# Designing a minibinder for a DUF3143 domain-containing protein from Cyanobacteriota

Target sequence: MPLLSPDAPLYNHTLPQIEQWLKDQGCQQDEAQPHCWHVQRPSWQAELSLDVEQITVRYIAASENRQDVQRSFKYSLSREDIEQAVFSGP

Starting binder sequence: SMMKYIVLFGLLLPTVTLKQAINFFKDLQKAIKEKGITVDTTLKEQIELVKEQLKKFLKRYGVKISKKKFQKVLRVLLDFLQEFREEMAKAAQ

Backbone model:
């Protein structure tokens, strides 16, 4: 299977490619829920979920009132665009 | 949830895309509903439905796998069928 371009839609990648991409971003996979991932960065942390229609990110305690901020991105968006949107932080 | 099984399926069949895996499970859900699978459906009938769907998918995308890998994938799909059947039964209460 040839490597897909970062500008290809996220769901046109294989599961091993997506898992490696998340690991490369510093995410850790949940042991019980293999579609769920966690990431800790110096100034923020988030939980990511591969859902049926979209990838969902929940930034922990990221609002002014220390509430979680949730965003979702359609799989038809490129891996590169999702990467920028998610890993730039809340 | 369905995504657990989709991820397990995609890891066992590492040449298929996430889109292909998601669509396979959506089609399988439809086939289960159309066939009228219930708790009263024999195990043989359930296995044959899942086998048929898996064989069609592998043929469509030209995926060749060993007999051992086929049985592992089949197990994942049968576990999904059982969970989906239980969910349909709860929704009917």
């Amino acid at each position: 299977m040839p490597l897909l371009s970062p500008d290809a839609p996220l769901y046109n990648h294989t599961l091993p490619q997506i898992e490696q991409w998340l690991k490369d971003q510093g995410c850790q996979q949940d042991e019980a829920q293999p579609h769920c991932w966690h990431v800790q960065r110096p100034s923020w942390q988030a939980e990511l979920s591969l859902d049926v229609e979209q990838i969902t990110v929940r930034y922990i305690a990221a609002s002014e009132n220390r509430q979680d901020v949730q965003r979702s991105f359609k799989y038809s968006l490129s891996r590169e665009d999702i990467e920028q949107a998610v890993f730039s932080g809340p | 949830s369905m995504m657990k099984y989709i991820v397990l399926f995609g890891l066992l069949l590492p040449t298929v895309t996430l889109k292909q895996a998601i669509n396979f499970f959506k089609d399988l859900q439809k086939a289960i509903k159309e066939k009228g699978i219930t708790v009263d459906t024999t195990l043989k009938e359930q296995i044959e439905l899942v086998k048929e769907q898996l064989k069609k998918f592998l043929k469509r995308y030209g995926v060749k796998i060993s007999k051992k890998k086929f049985q592992k994938v089949l197990r994942v799909l049968l576990d999904f069928l059982q969970e989906f059947r239980e969910e349909m039964a709860k929704a009917a209460q």

All structures and outcomes here are predictions from a model, and none has been checked by experiment.

## The binder's first two helices

Suppose someone swaps in Leu18Tyr on the binder. Would that be a predicted upgrade for binding? No, a large downgrade, so the starting design remains the incumbent, the best design so far. Leu18, in helix 2, nestles among target Tyr11, Leu15, Ile18 and Tyr75, while its backbone hydrogen-bonds to target Tyr11 and His13. With tyrosine, the model cannot place the binder reliably. The rigid ring and its hydroxyl probably overfill a hydrophobic pocket that suits leucine.

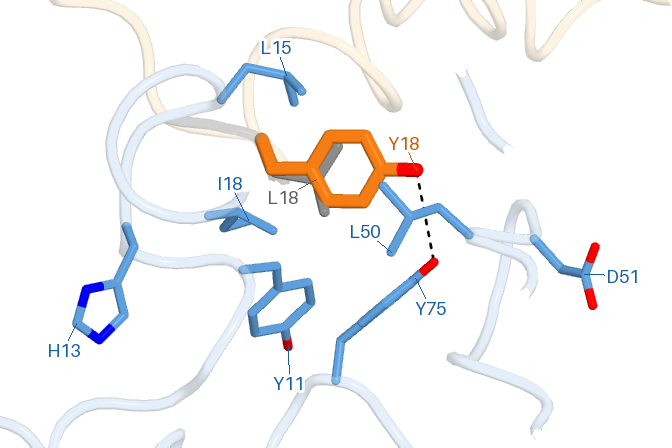
Leu18Tyr near target Tyr11, Leu15, Ile18 and Tyr75, with the old side chain gray, the new one orange and target residues blue. These views use one predicted model apiece and draw its polar contacts as dashes; the description keeps to bonds found in a majority of the models.

Does Lys4His disrupt the binder's modelled association with the target? No, association is promoted, and this variant becomes the incumbent. Both side chains rest on target Pro34 from helix 1, so the contacts do not explain the gain. A shorter, mostly uncharged residue may be a better neighbor for the nonpolar proline ring.

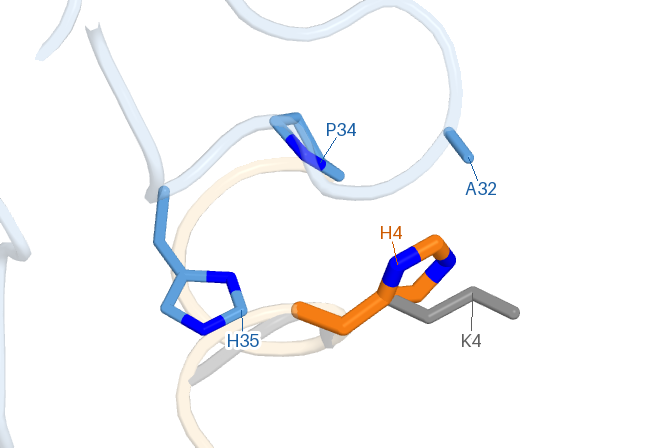
Lys4His beside target Ala32, Pro34 and His35.

Is Met3Lys predicted to be a gain-of-affinity swap? No, it reduces affinity sharply and is dropped. Met3, in helix 1, lies against target His35, Leu50, Asp51 and Val52. Lysine keeps His35 and Asp51, even forming a salt bridge with the latter, but loses Leu50 and Val52. The charge pair apparently cannot repay the lost hydrophobic packing.

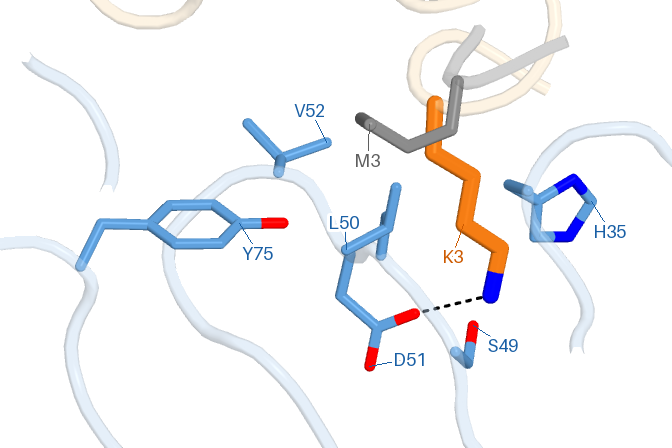
Met3Lys among target His35, Leu50, Asp51 and Val52.

Is the Ile6Val variant expected to bind the target worse? No, better, and it takes over as the incumbent, keeping His4. Neither residue at this helix 1 position makes lasting contact with the target. Removing one carbon might alter how the binder packs internally, but the contacts offer no explanation.

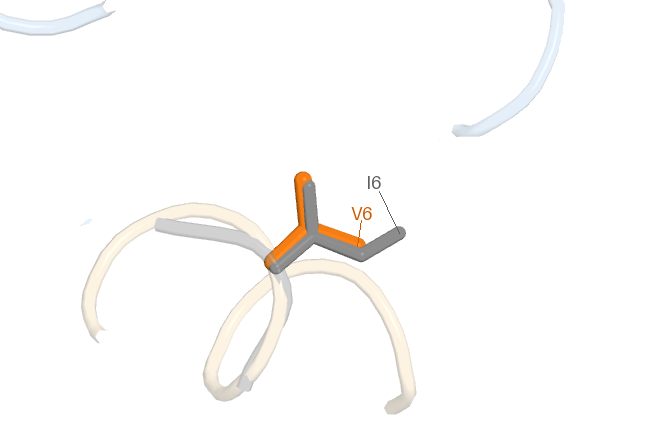
Ile6Val, with no target residue close enough to be drawn.

Suppose the swap is Met3Phe. Would the model call that an upgrade? No, a steep downgrade, and Met3 stays. Methionine's fit against target His35, Leu50, Asp51 and Val52 gives way to a complex with no dependable arrangement. Taken with the lysine result, this suggests that the site needs both nonpolar character and a slim, flexible shape.

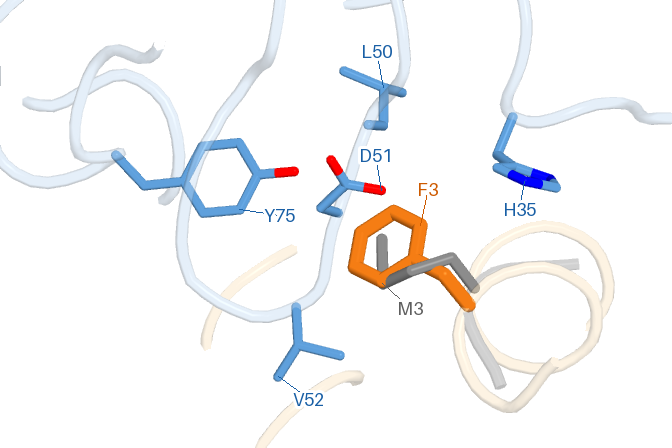
Met3Phe with target His35, Leu50, Asp51, Val52 and Tyr75.

Does Val7Met disrupt the predicted association? Yes, association suffers, and the incumbent keeps valine. Val7, in helix 1, touches target Leu15, Pro34 and His35, and methionine extends that reach to Glu19 and Leu50. Elsewhere, binder Thr17 gains contact with target His13, but binder Leu11 loses its hold on target Leu15, Pro16 and Glu19. The cost may lie in that disturbance of a neighbor more than in size itself.

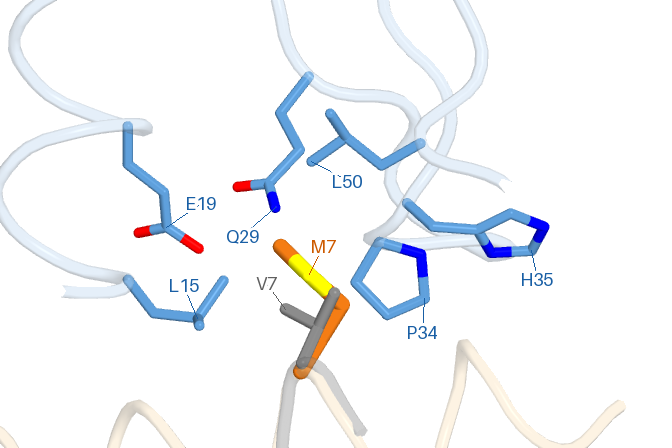
Val7Met among target Leu15, Glu19, Pro34, His35 and Leu50.

## Binder helix 2 and position 4

Is Lys19Ala a gain-of-affinity swap in the model? No, it reduces affinity, so Lys19 is retained. Alanine preserves both the backbone hydrogen bond to target Tyr11 and some packing against it, so the contacts leave the loss unexplained. Possibly lysine's long carbon chain covers more of the aromatic ring than a methyl group can.

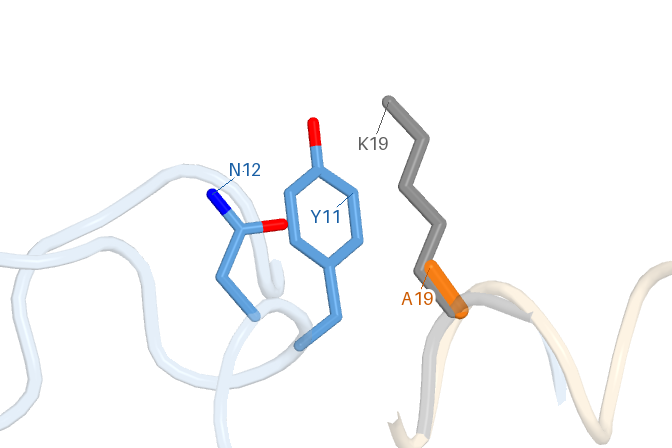
Lys19Ala next to target Tyr11 and Asn12.

Is the variant with both Leu18Ala and Lys19Tyr predicted to bind worse? Yes, far worse, and neither swap is kept. The binder settles in a different orientation, where neither position holds steadily to the target. The backbone hydrogen bonds to target Tyr11 and His13 disappear, along with the packing around Leu18. Emptying the leucine's pocket is a plausible cause, but the two swaps cannot be judged separately.

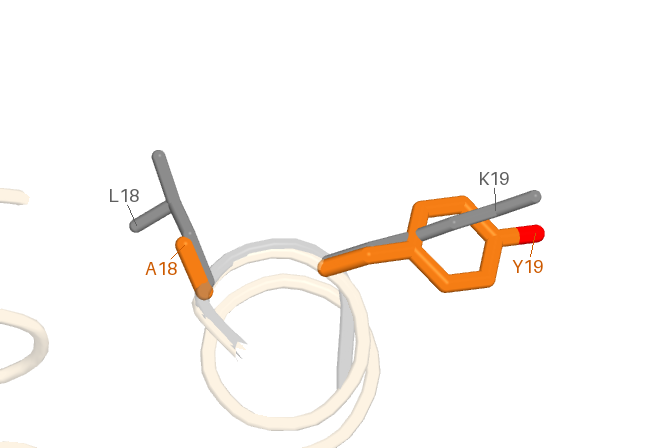
Leu18Ala and Lys19Tyr, with the old binder laid onto the new pose and no target residue near enough to be drawn.

Suppose someone tries His4Tyr. Would that be a computed upgrade for binding? No, more of a wash, and the incumbent stands. Tyrosine leans on target Pro34 just as histidine does. Either ring seems able to cover the proline, with no apparent benefit from the larger one.

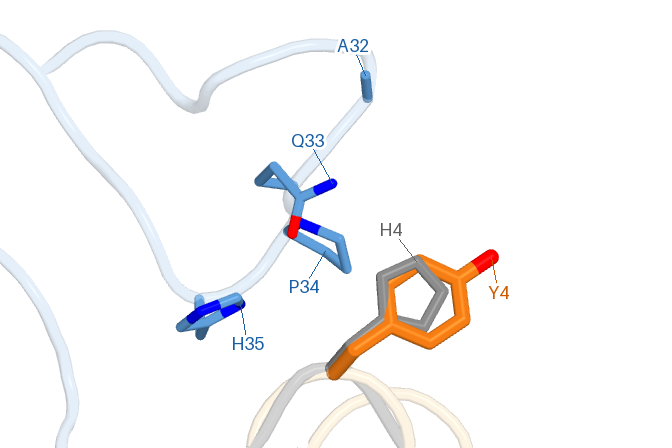
His4Tyr beside target Ala32, Gln33, Pro34 and His35.

Does Ile22His disrupt association in the prediction? Yes, severely, and the swap is discarded. Ile22, in helix 2, spans target Val52 and Tyr75, whereas histidine reaches only Val52. A flat, polar ring is probably a poor replacement for a branched hydrocarbon on this largely hydrophobic patch.

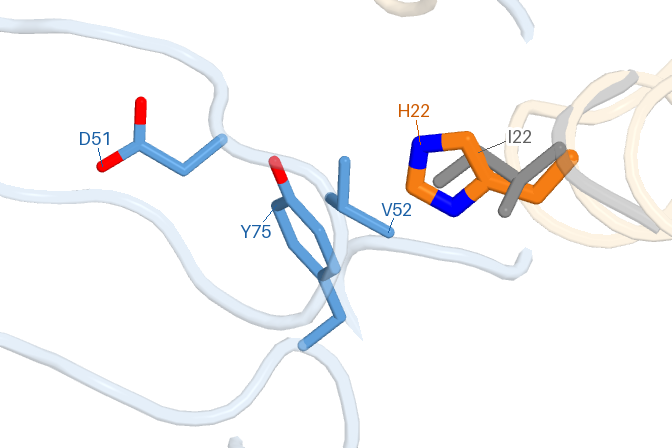
Ile22His near target Asp51, Val52 and Tyr75.

## Binder helix 1 opposite target Leu15 and Glu19

Is His4Tyr together with Leu11Arg expected to bring a gain of affinity? Yes, affinity improves, and both swaps enter the incumbent alongside Val6. Position 4 still rests on target Pro34. Leu11 packs against target Leu15, Pro16 and Glu19, and arginine trades this for a salt bridge with Glu19 and a hydrogen bond to target Gln29. Because His4Tyr alone makes little difference, the gain likely comes from arginine, whose long, positively charged side chain suits these polar partners.

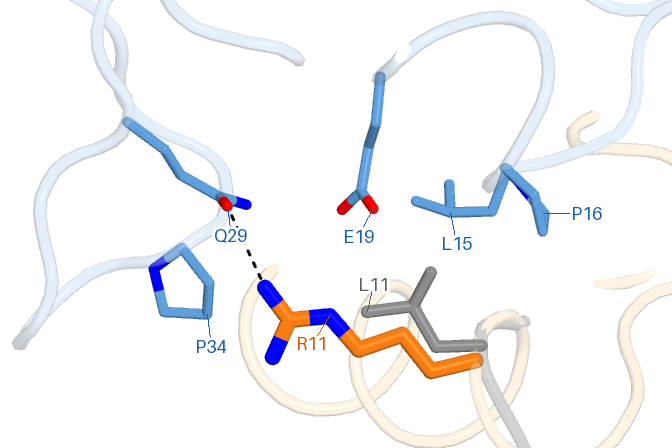
Leu11Arg among target Leu15, Pro16, Glu19 and Gln29.

Is the Gly10Tyr variant going to bind worse, according to the model? Yes, much worse, so glycine remains. Gly10 only grazes target Leu15 and Pro16, yet tyrosine leaves the model without a trustworthy placement for the binder. Having no side chain may be what lets helix 1 approach so closely, and a bulky ring would obstruct that.

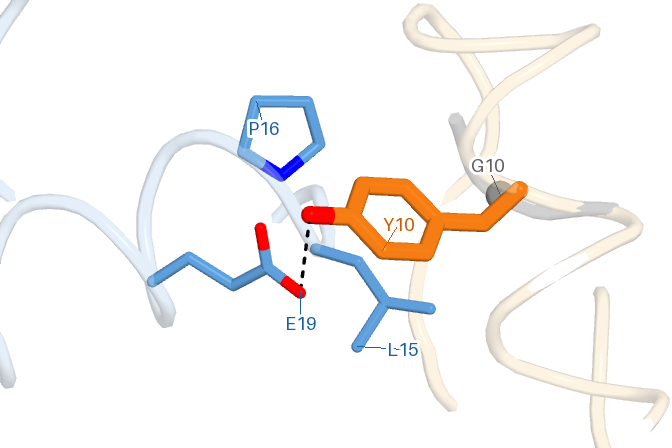
Gly10Tyr facing target Leu15, Pro16 and Glu19.

Suppose Val7Phe goes in. Would that be a predicted upgrade? No, it comes out about even, and Val7 stays. Like methionine, phenylalanine adds target Glu19 and Leu50 to valine's contacts with Leu15, Pro34 and His35. This time no neighbor loses contacts, though position 11 is now arginine, so the comparison is imperfect. In neither case does touching more of the target bring a gain.

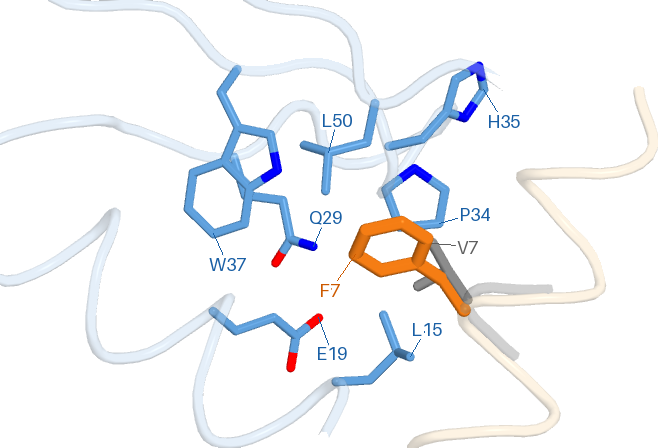
Val7Phe among target Leu15, Glu19, Pro34, His35, Trp37 and Leu50.

## The binder's loop and the start of helix 1

Does combining Met3Ile with Pro14Val disrupt the computed association? Yes, greatly, and both swaps are rejected. Isoleucine touches the same target residues as Met3, valine touches target Pro16 as the loop's Pro14 does, and binder Thr17 adds a contact with target His13. None of this explains the drop. Branching at position 3 may fit poorly, or losing proline may loosen the loop, but neither swap is tested alone.

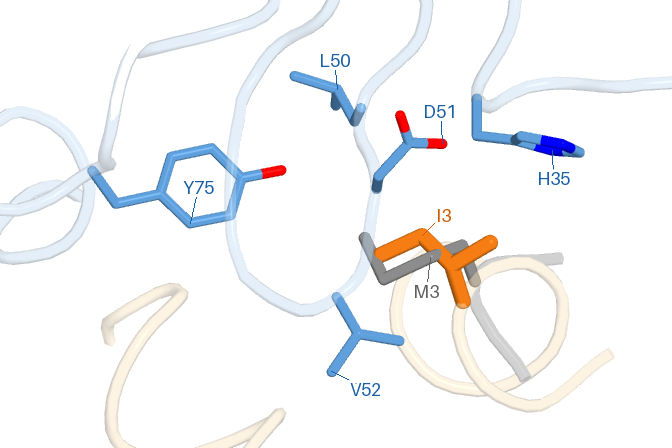
Met3Ile with target His35, Leu50, Asp51, Val52 and Tyr75.

Is Thr15Met a predicted gain-of-affinity swap? No, affinity is essentially unchanged, and the incumbent keeps threonine. Both side chains merely brush target Thr14 from the binder's loop. The longer, greasier methionine seems to find nothing further to pack against.

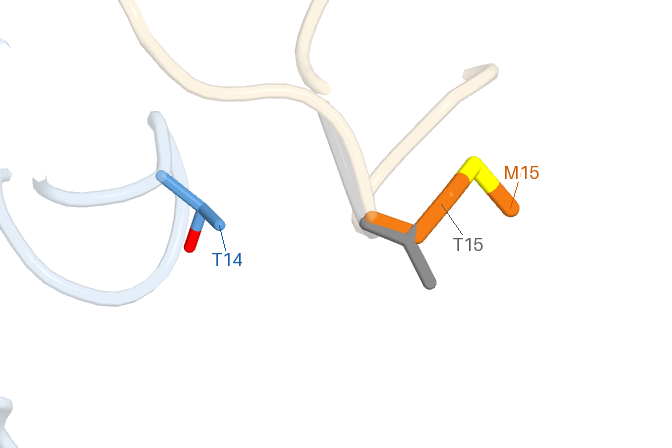
Thr15Met beside target Thr14.

Is the Tyr4Val variant expected to bind worse? No, about equally, and Tyr4 remains. Valine maintains the contact with target Pro34, so a ring appears unnecessary. Since histidine, tyrosine and valine fare similarly, the earlier gain here may come mainly from removing lysine.

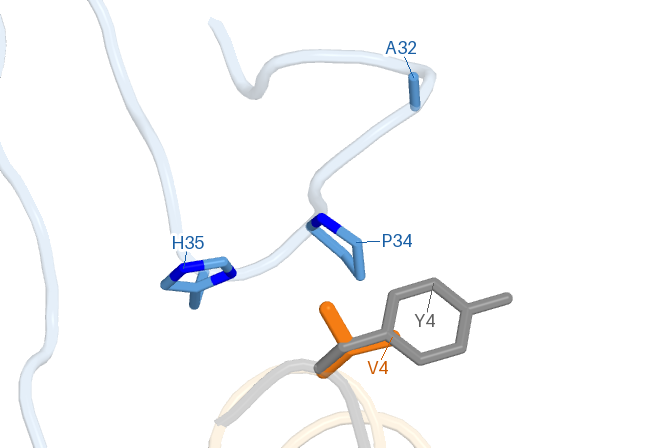
Tyr4Val beside target Ala32, Pro34 and His35.

Suppose someone makes Val16Glu. Would that be a modelled upgrade for binding? No, a major downgrade, and valine stays. Both residues only skim target Thr14 and Leu15, so direct contacts do not account for the result. Valine may help hold the binder's loop in shape, a role that a charged side chain could fill poorly.

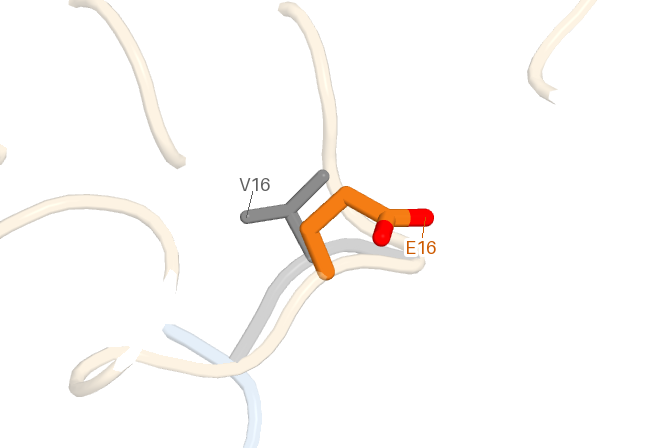
Val16Glu, with no target residue within drawing range.

## What this target wants from a binder

The best design carries Lys4Tyr, Ile6Val and Leu11Arg. It is predicted to bind far better than the start, with a confidently modelled interface.

Final binder sequence: SMMYYVVLFGRLLPTVTLKQAINFFKDLQKAIKEKGITVDTTLKEQIELVKEQLKKFLKRYGVKISKKKFQKVLRVLLDFLQEFREEMAKAAQ

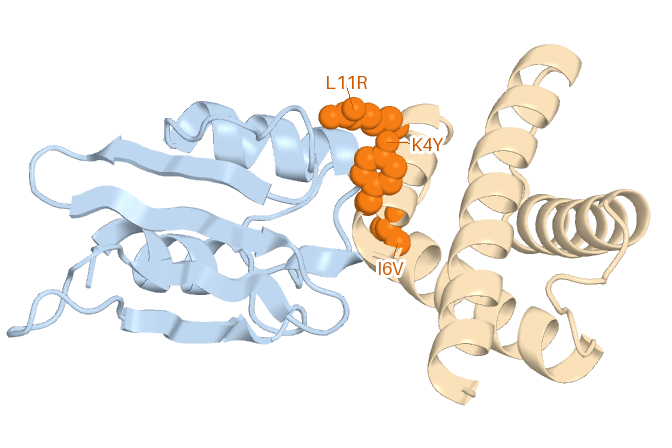
The whole final complex, with the target pale blue, the binder pale orange and side chains that differ from the start as orange spheres.

The predictions favor well-fitted hydrophobic anchors on the binder: flexible Met3 against target Leu50 and Val52, Leu18 among target Tyr11, Ile18 and Tyr75, and Ile22 across target Val52 and Tyr75. The backbone of binder residues 18 and 19 supplies hydrogen bonds, and lysine is preferred to alanine at 19.

Charge is favored where a partner is available and no anchor is sacrificed, as with binder Arg11 reaching target Glu19 and Gln29. Binder Lys26 also pairs with target Glu53, though it is never varied. Position 4 accepts histidine, tyrosine or valine against target Pro34, and position 15 accepts threonine or methionine. Valine is favored over isoleucine at 6 and is sufficient at 7.

The predictions argue against aromatic rings at binder positions 3, 10, 18 and 22, lysine at 3 or 4, methionine at 7 beside Leu11, and glutamate at 16. They also favor leaving Gly10 and Val16 in place, however little these touch the target.